Minibinder variants against Ligilactobacillus SecB

The starting design was a 76-residue minibinder that laid its first strand along a strand of the target, the preprotein translocase subunit SecB from Ligilactobacillus, and its first helix against a nearby loop. All structures and outcomes here were predicted by computation, and none was measured in an experiment.

Target sequence: MAKGLALNFQGYQINHLRYDIDNVSSEVLNYGEKMSVGFSDVKTGVSADNSQAVFSCGVLVESKLANGKDGEVPFRKITFDYTGIFTVINAEEKEITKDDILALFDEGASYIATSYIKDIVKNISNLDYRMPLNVNVPQFPNGLK

Starting design: NFVYSGLDIKFEFDFPPGMSRELAEKMQDEAMAELEEEMEESDEDEFEAEVIVSGEDEDGNEKELKAKLTRRRKKN

Co-folded model of the target and the binder:
């Protein structure tokens, strides 16, 4: 129960989606795997009229398989731009600043926005017969202000 | 639009061979939680941490997962 100021999640938009997967030998599939998940240029914003707010970042997921002693073989790579879109709810109709709205991202809205990234990655990686990639998305505490 | 920038975060996981999906997911979650806790305690613009978590497969073999977090805040 808030002071009448809240963010209501409306949905997300994905842009520049790419899924690259390389041929690997069956022998290489028995070796270890290095996986990375990167979130780049994480930012938040508010529309000019304070009616909408957004969360955005670039997402890069990479998987590489060990190839014997010294090698790594690229396996799967997923990249996309993610934008989470919120409407601003000002139920008490008070004068509010953009900073008041942006603070809501530290109070849980960033988690709501990013929770769908895990599902997106899992769904994309599940398009082939290989096991889907399961990545956790961190909460972005205190770093988005 | 008014935008706060510019945070980059990267997680890396070195999975050993022969790790089942279930064990890998469990150990990954454990490593993520430890790394996130360390990140929350740091105010540094460039932060790096590394953890090793252990688990046991169905056959009783011990497996280790090495995980790394890097965070970079861009200049205001």
């Amino acid at each position: 129960m808030a002071k009448g100021l809240a963010l209501n999640f409306q949905g997300y938009q994905i842009n520049h989606l790419r899924y690259d997967i390389d041929n690997v030998s069956s022998e290489v599939l028995n070796y270890g795997e290095k996986m990375s998940v990167g979130f780049s240029d994480v930012k938040t914003g508010v529309s000019a009229d304070n009616s909408q707010a957004v969360f955005s970042c670039g997402v890069l997921v990479e998987s590489k398989l060990a190839n014997g002693k010294d090698g790594e073989v690229p396996f799967r790579k997923i990249t996309f731009d993610y934008t989470g879109i919120f409407t601003v709810i000002n139920a008490e109709e008070k004068e509010i600043t953009k900073d008041d709205i942006l603070a809501l991202f530290d109070e849980g809205a960033s988690y709501i926005a990013t929770s769908y990234i895990k599902d997106i990655v899992k769904n994309i990686s599940n398009l082939d017969y290989r096991m889907p990639l399961n990545v956790n998305v961190p909460q972005f505490p205190n770093g988005l202000k | 639009n008014f935008v706060y920038s510019g945070l980059d975060i990267k997680f890396e996981f070195d999975f050993p061979p022969g790790m089942s999906r279930e064990l890998a997911e469990k150990m990954q979650d454990e490593a993520m939680a430890e790394l996130e806790e360390e990140m929350e305690e740091s105010d540094e613009d460039e932060f790096e941490a590394e953890v090793i978590v252990s688990g046991e497969d169905e056959d009783g073999n011990e497996k280790e997962l090495k995980a790394k977090l890097t965070r970079r805040r861009k200049k205001n």

Binder L7, I9, F11, F13 and F15 paired backbone to backbone with the target stretch from V42 back to E33. Binder I9 and F11 also rested against F140 and P138, respectively, in the target's C-terminal loop. The binder helix followed that loop, with R21 near target M131, D29 and M32 at target N136, and E36 at target P138.

1. Q28->K, in the binder helix, was predicted to improve binding. The glutamine had only grazed the target, whereas the lysine hydrogen-bonded to target N136 and the backbone of N134. Its longer reach probably brought a donor within range of these acceptors. This variant became the current lead.

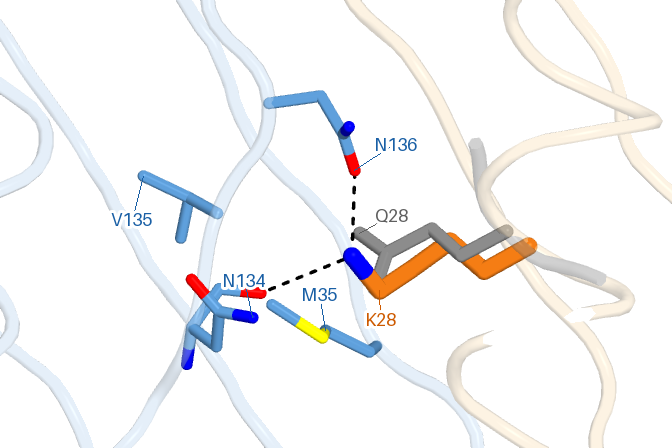
Q28->K near target M35, N134, V135 and N136, with the old side chain gray, the new one orange and target residues blue. These views use one predicted model apiece and draw its polar contacts as dashes; the text follows the consensus of the predictions, so the two can differ.

2. F2->Y, Y4->D, D8->I and M32->L together scored below the current lead. The binder's N-terminal loop lost backbone hydrogen bonds to target V46 and T44, and binder L7 lost its pairing with target D41 and V42, although binder S5 picked up V42. The new I8 gave up a bond to target D41, while L32 stayed against target N136. Disturbed strand pairing was a plausible cause, but no single change could be blamed.

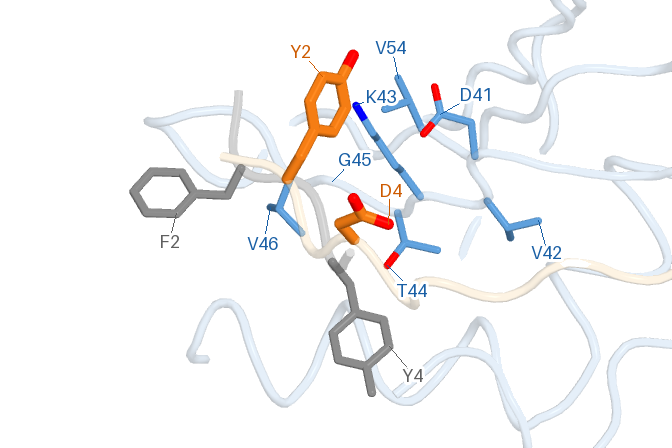
F2->Y and Y4->D beside target D41 through V46 and V54.

3. I9->L, in the binder's first strand, left predicted binding about the same. Leucine kept the backbone pairing with target F39 and the contact with F140, and added packing against F39. This aromatic patch seemed to accept either aliphatic shape. The current lead kept I9.

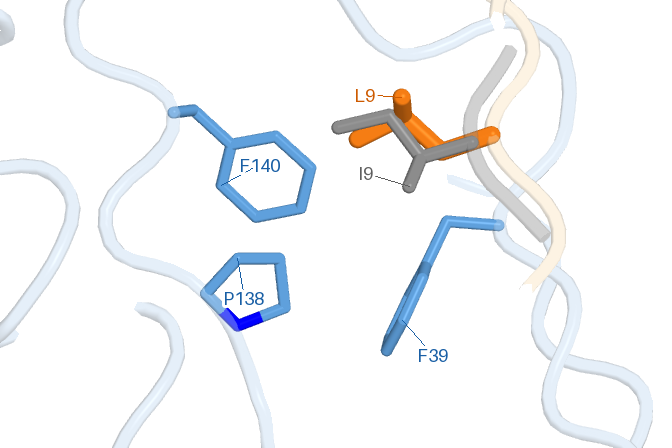
I9->L with target F39, P138 and F140.

4. F11->M scored level with the current lead and was not kept. This strand position still paired with target V37 and touched P138, and the methionine also lay against target V37 and F39. A flexible hydrophobic chain apparently could stand in for the ring.

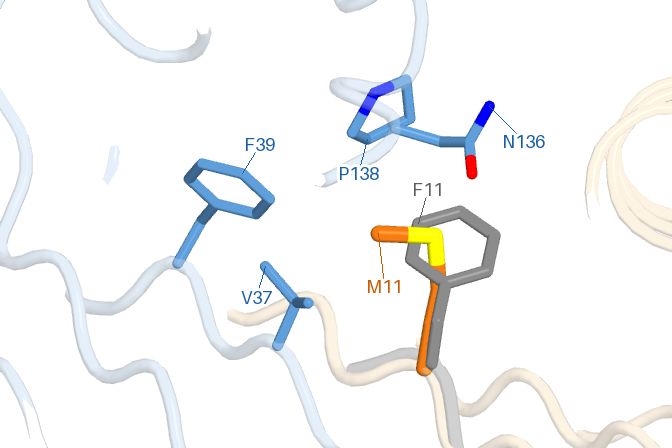
F11->M among target V37, F39, N136 and P138.

5. The variant with I9->F, F13->M, D14->N and R21->G came out behind in the prediction. Binder positions 9 and 13 kept their strand pairing, but N14 loosened from target K34. Glycine removed the helix contacts that R21 had made with target M131 and P132, and may also have made the helix less stable. These losses could have mattered, though none was isolated.

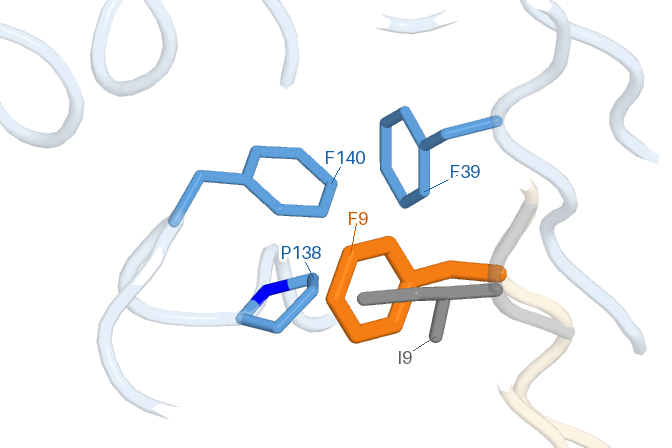
I9->F beside target F39, P138 and F140.

6. G6->Y, F11->Y, D14->R and M32->T made no appreciable computed difference and were set aside. Binder Y6 reached target K43, Y11 kept target P138 and added F39, and T32 remained on target N136. Binder R14 put a positive charge close to target K34, which also gained a salt bridge from binder E12. Gains and penalties may have cancelled.

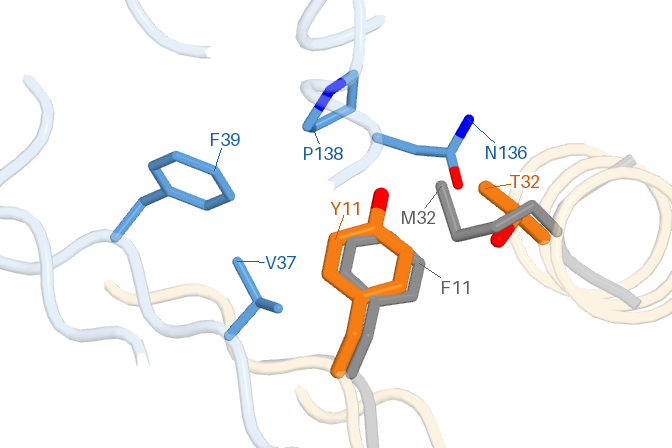
F11->Y and M32->T with target V37, F39, N136 and P138.

7. The combination of E12->I, D14->L and E40->A was computed to be favorable. On the binder strand, E12 had scarcely met the target; now I12 joined position 14 in lying against target K34. The two aliphatic side chains plausibly suited the hydrocarbon stem of that lysine. In the helix, the backbone of A40 gained a hydrogen bond to target N142, so the credit could not be divided. All three changes entered the current lead.

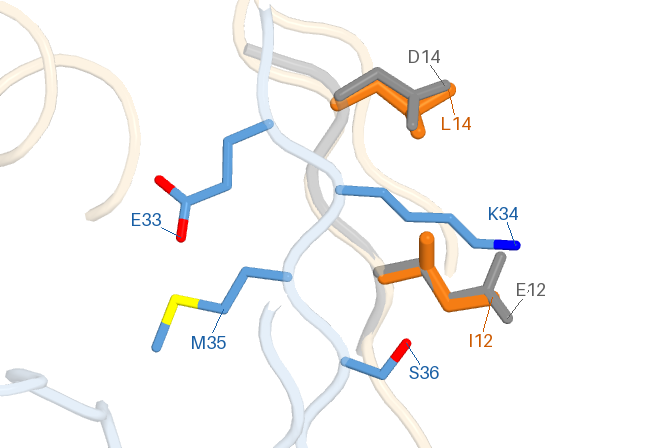
E12->I and D14->L along target E33, K34, M35 and S36.

8. With V3->S, predicted binding was essentially unchanged. In the binder's N-terminal loop, valine had leaned on target L102, while serine only brushed L102 and T44. That hydrophobic contact therefore seemed to contribute little. The current lead stayed as it was.

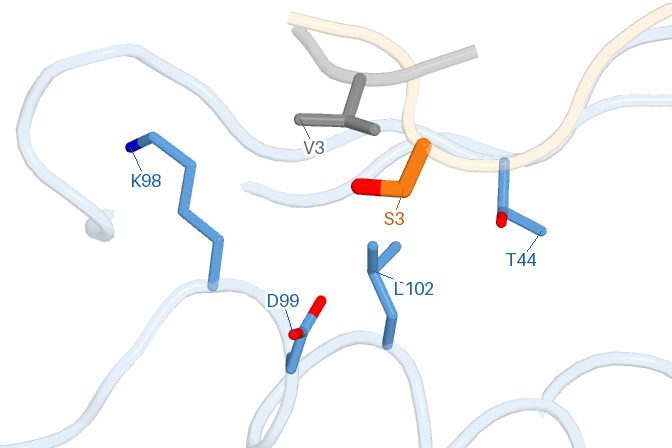
V3->S near target T44, K98, D99 and L102.

9. F2->D came out even with the current lead and was not adopted. This loop residue traded contacts with target G45 and V54 for a backbone hydrogen bond to V46 and contact with K98. The exchange suggested that an aromatic ring was dispensable here.

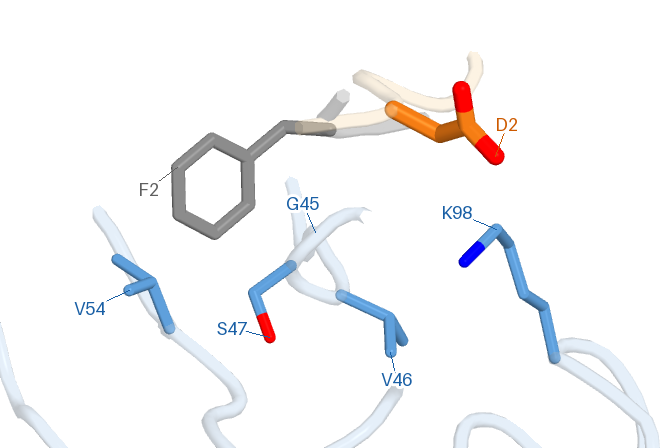
F2->D with target G45, V46, S47, V54 and K98.

10. S5->W, G6->A, F11->S and I12->M, all in the binder's first strand, were predicted to impair binding severely. The variant could not be placed reliably on the target, so its contacts offered no explanation. One suspect was the small, polar serine at position 11, where phenylalanine, methionine and tyrosine had each covered target P138, but the other changes could also have been responsible.

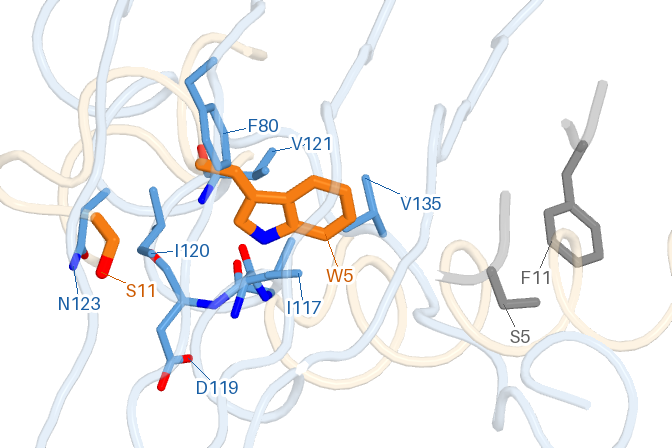
S5->W and F11->S laid onto the earlier design's pose, with target residues including F80, I117, V121 and V135.

11. I9->L, D29->N and M32->H were computed to be neutral as a group and were not carried forward. In the binder helix, N29 preserved the hydrogen bond to target N136, and H32 sat against target N136 and P138 as methionine had. Binder L9 added contacts with target F39 and P138, again without evident benefit.

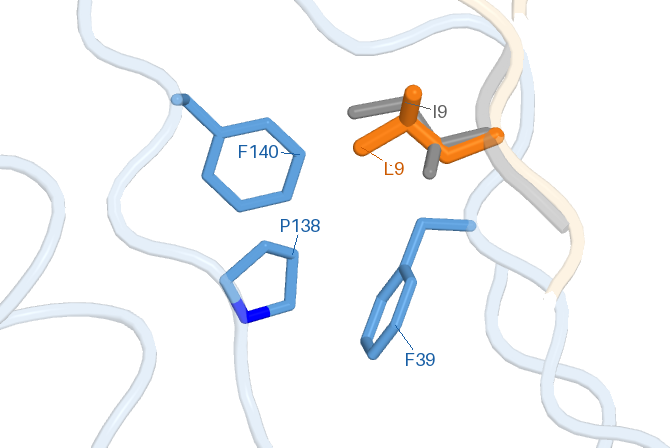
I9->L next to target F39, P138 and F140.

12. V3->S, G6->T, D29->N and M32->H came out ahead in the prediction, and all four joined the current lead. Binder position 3 left target L102, paired with T44 and hydrogen-bonded to the backbones of T44 and L144, bridging the target's strand and tail. Binder T6 rested on target D41 and K43, where glycine had offered little, while N29 and H32 preserved the helix contacts. Only G6->T had not already appeared in a neutral variant, so it may have helped the N-terminus settle, alone or together with S3. It was never tried by itself.

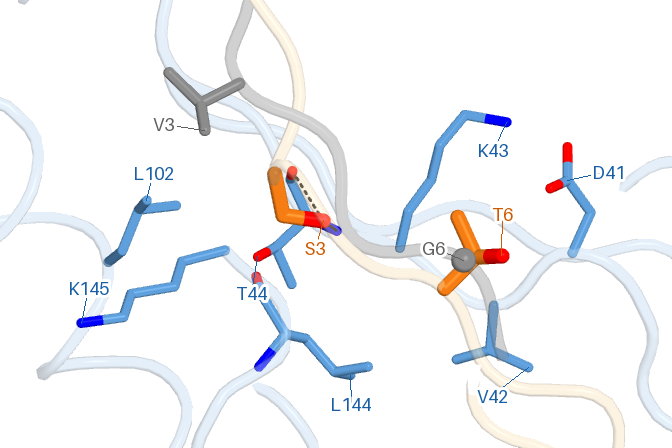
V3->S and G6->T with target D41 through T44, L102, L144 and K145.

13. The set L7->F, F15->H, E25->D and R71->L scored far below the current lead. At one end of the binder strand, H15 lost the backbone pairing with target E33 and the packing against M35. At the other, F7 stayed paired but shifted from target L144 to F140, and binder N1 and S5 lost hydrogen bonds. Binder D25 gained a bond to target N134, and position 71 stayed off the interface. Loosening at both ends of the strand may have explained the drop.

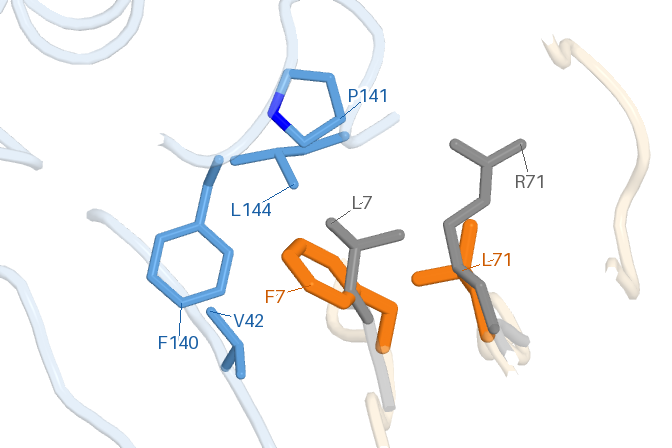
L7->F and R71->L, with target V42, F140, P141 and L144.

14. F2->Q, I9->M, H32->L and E36->N were computed to be strongly unfavorable. No dependable bound arrangement emerged, leaving the cause unresolved. In the current lead, binder I9, H32 and E36 had all touched the target loop between N136 and F140, so changing them at once may have weakened a shared surface.

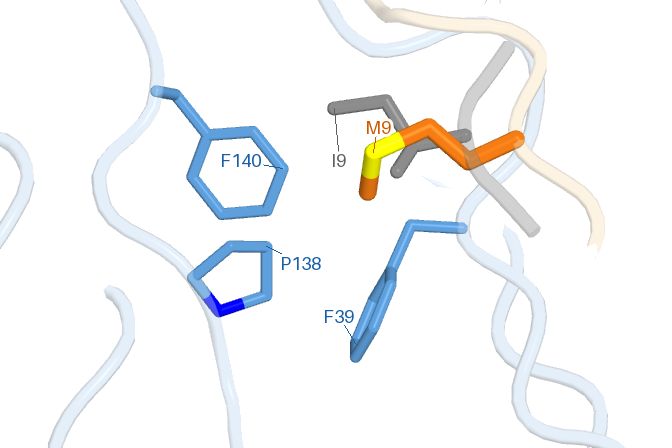
I9->M laid onto the earlier design's pose, beside target F39, P138 and F140.

15. The variant carrying I12->H, F13->Q, R21->I and K28->N fell far behind in the prediction. Its position on the target was too uncertain for new contacts to be read. It made two hydrophobic strand residues polar, replaced the arginine at target M131, and shortened the side chain that had bonded to target N134 and N136. Any of these could have contributed.

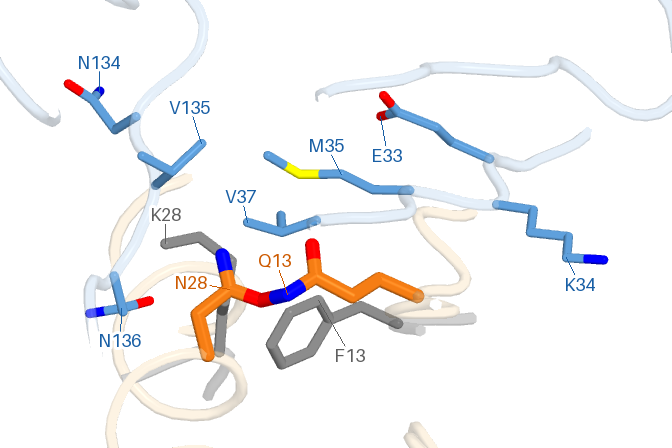
K28->N and F13->Q laid onto the earlier design's pose, near target M35, V37, N134 and N136.

16. F15->I scored about the same as the current lead and was not retained. Isoleucine kept the strand pairing with target E33 but lost contact with M35. Binder K28 picked up that methionine while giving up its bond to target N136. The ring thus seemed replaceable when the backbone stayed paired.

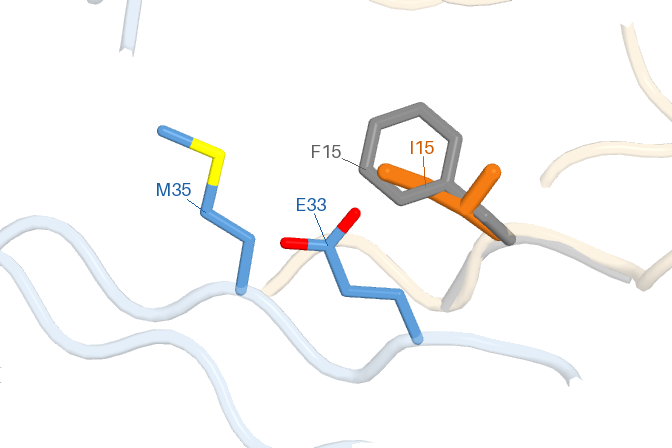
F15->I beside target E33 and M35.

The best design overall was variant 12, which carried V3->S, G6->T, E12->I, D14->L, Q28->K, D29->N, M32->H and E40->A. It scored far above the starting design, and its interface was predicted with confidence.

Final design: NFSYSTLDIKFIFLFPPGMSRELAEKMKNEAHAELEEEMAESDEDEFEAEVIVSGEDEDGNEKELKAKLTRRRKKN

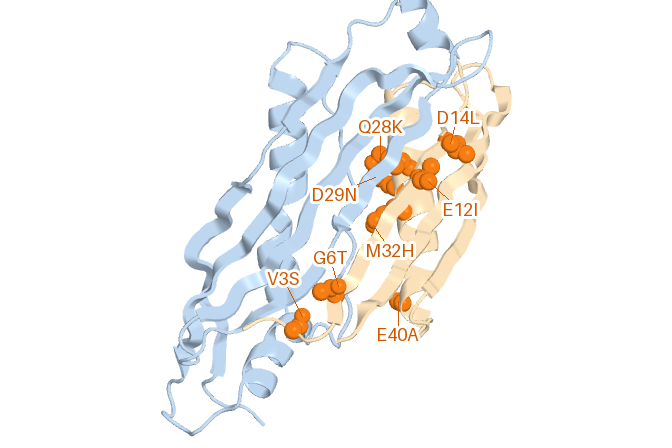
The whole final complex, with the target pale blue, the binder pale orange and side chains that differ from the start as orange spheres.

For this target, the predictions favored a binder strand paired along target E33 to V42 through binder positions 7, 9, 11, 13 and 15, each bearing a sizeable hydrophobic side chain. Isoleucine or leucine served at 9, phenylalanine or methionine at 11, and phenylalanine or isoleucine at 15. As parts of combined changes, they also favored aliphatic residues at binder 12 and 14 against target K34, and small hydroxyl-bearing residues at binder 3 and 6, near the target's strand and tail.

On the binder helix, the clearest preference was lysine at 28, donating hydrogen bonds to target N134 and N136. Aspartate or asparagine at binder 29 also bonded to N136, and methionine or histidine at binder 32 covered target N136 and P138. The warnings were less specific, because each came from several changes at once. The predictions disfavored variants that frayed the strand pairing, put serine at binder 11, glutamine at 13 or histidine at 15, or shortened binder R21, K28 or E36 where they met the target loop.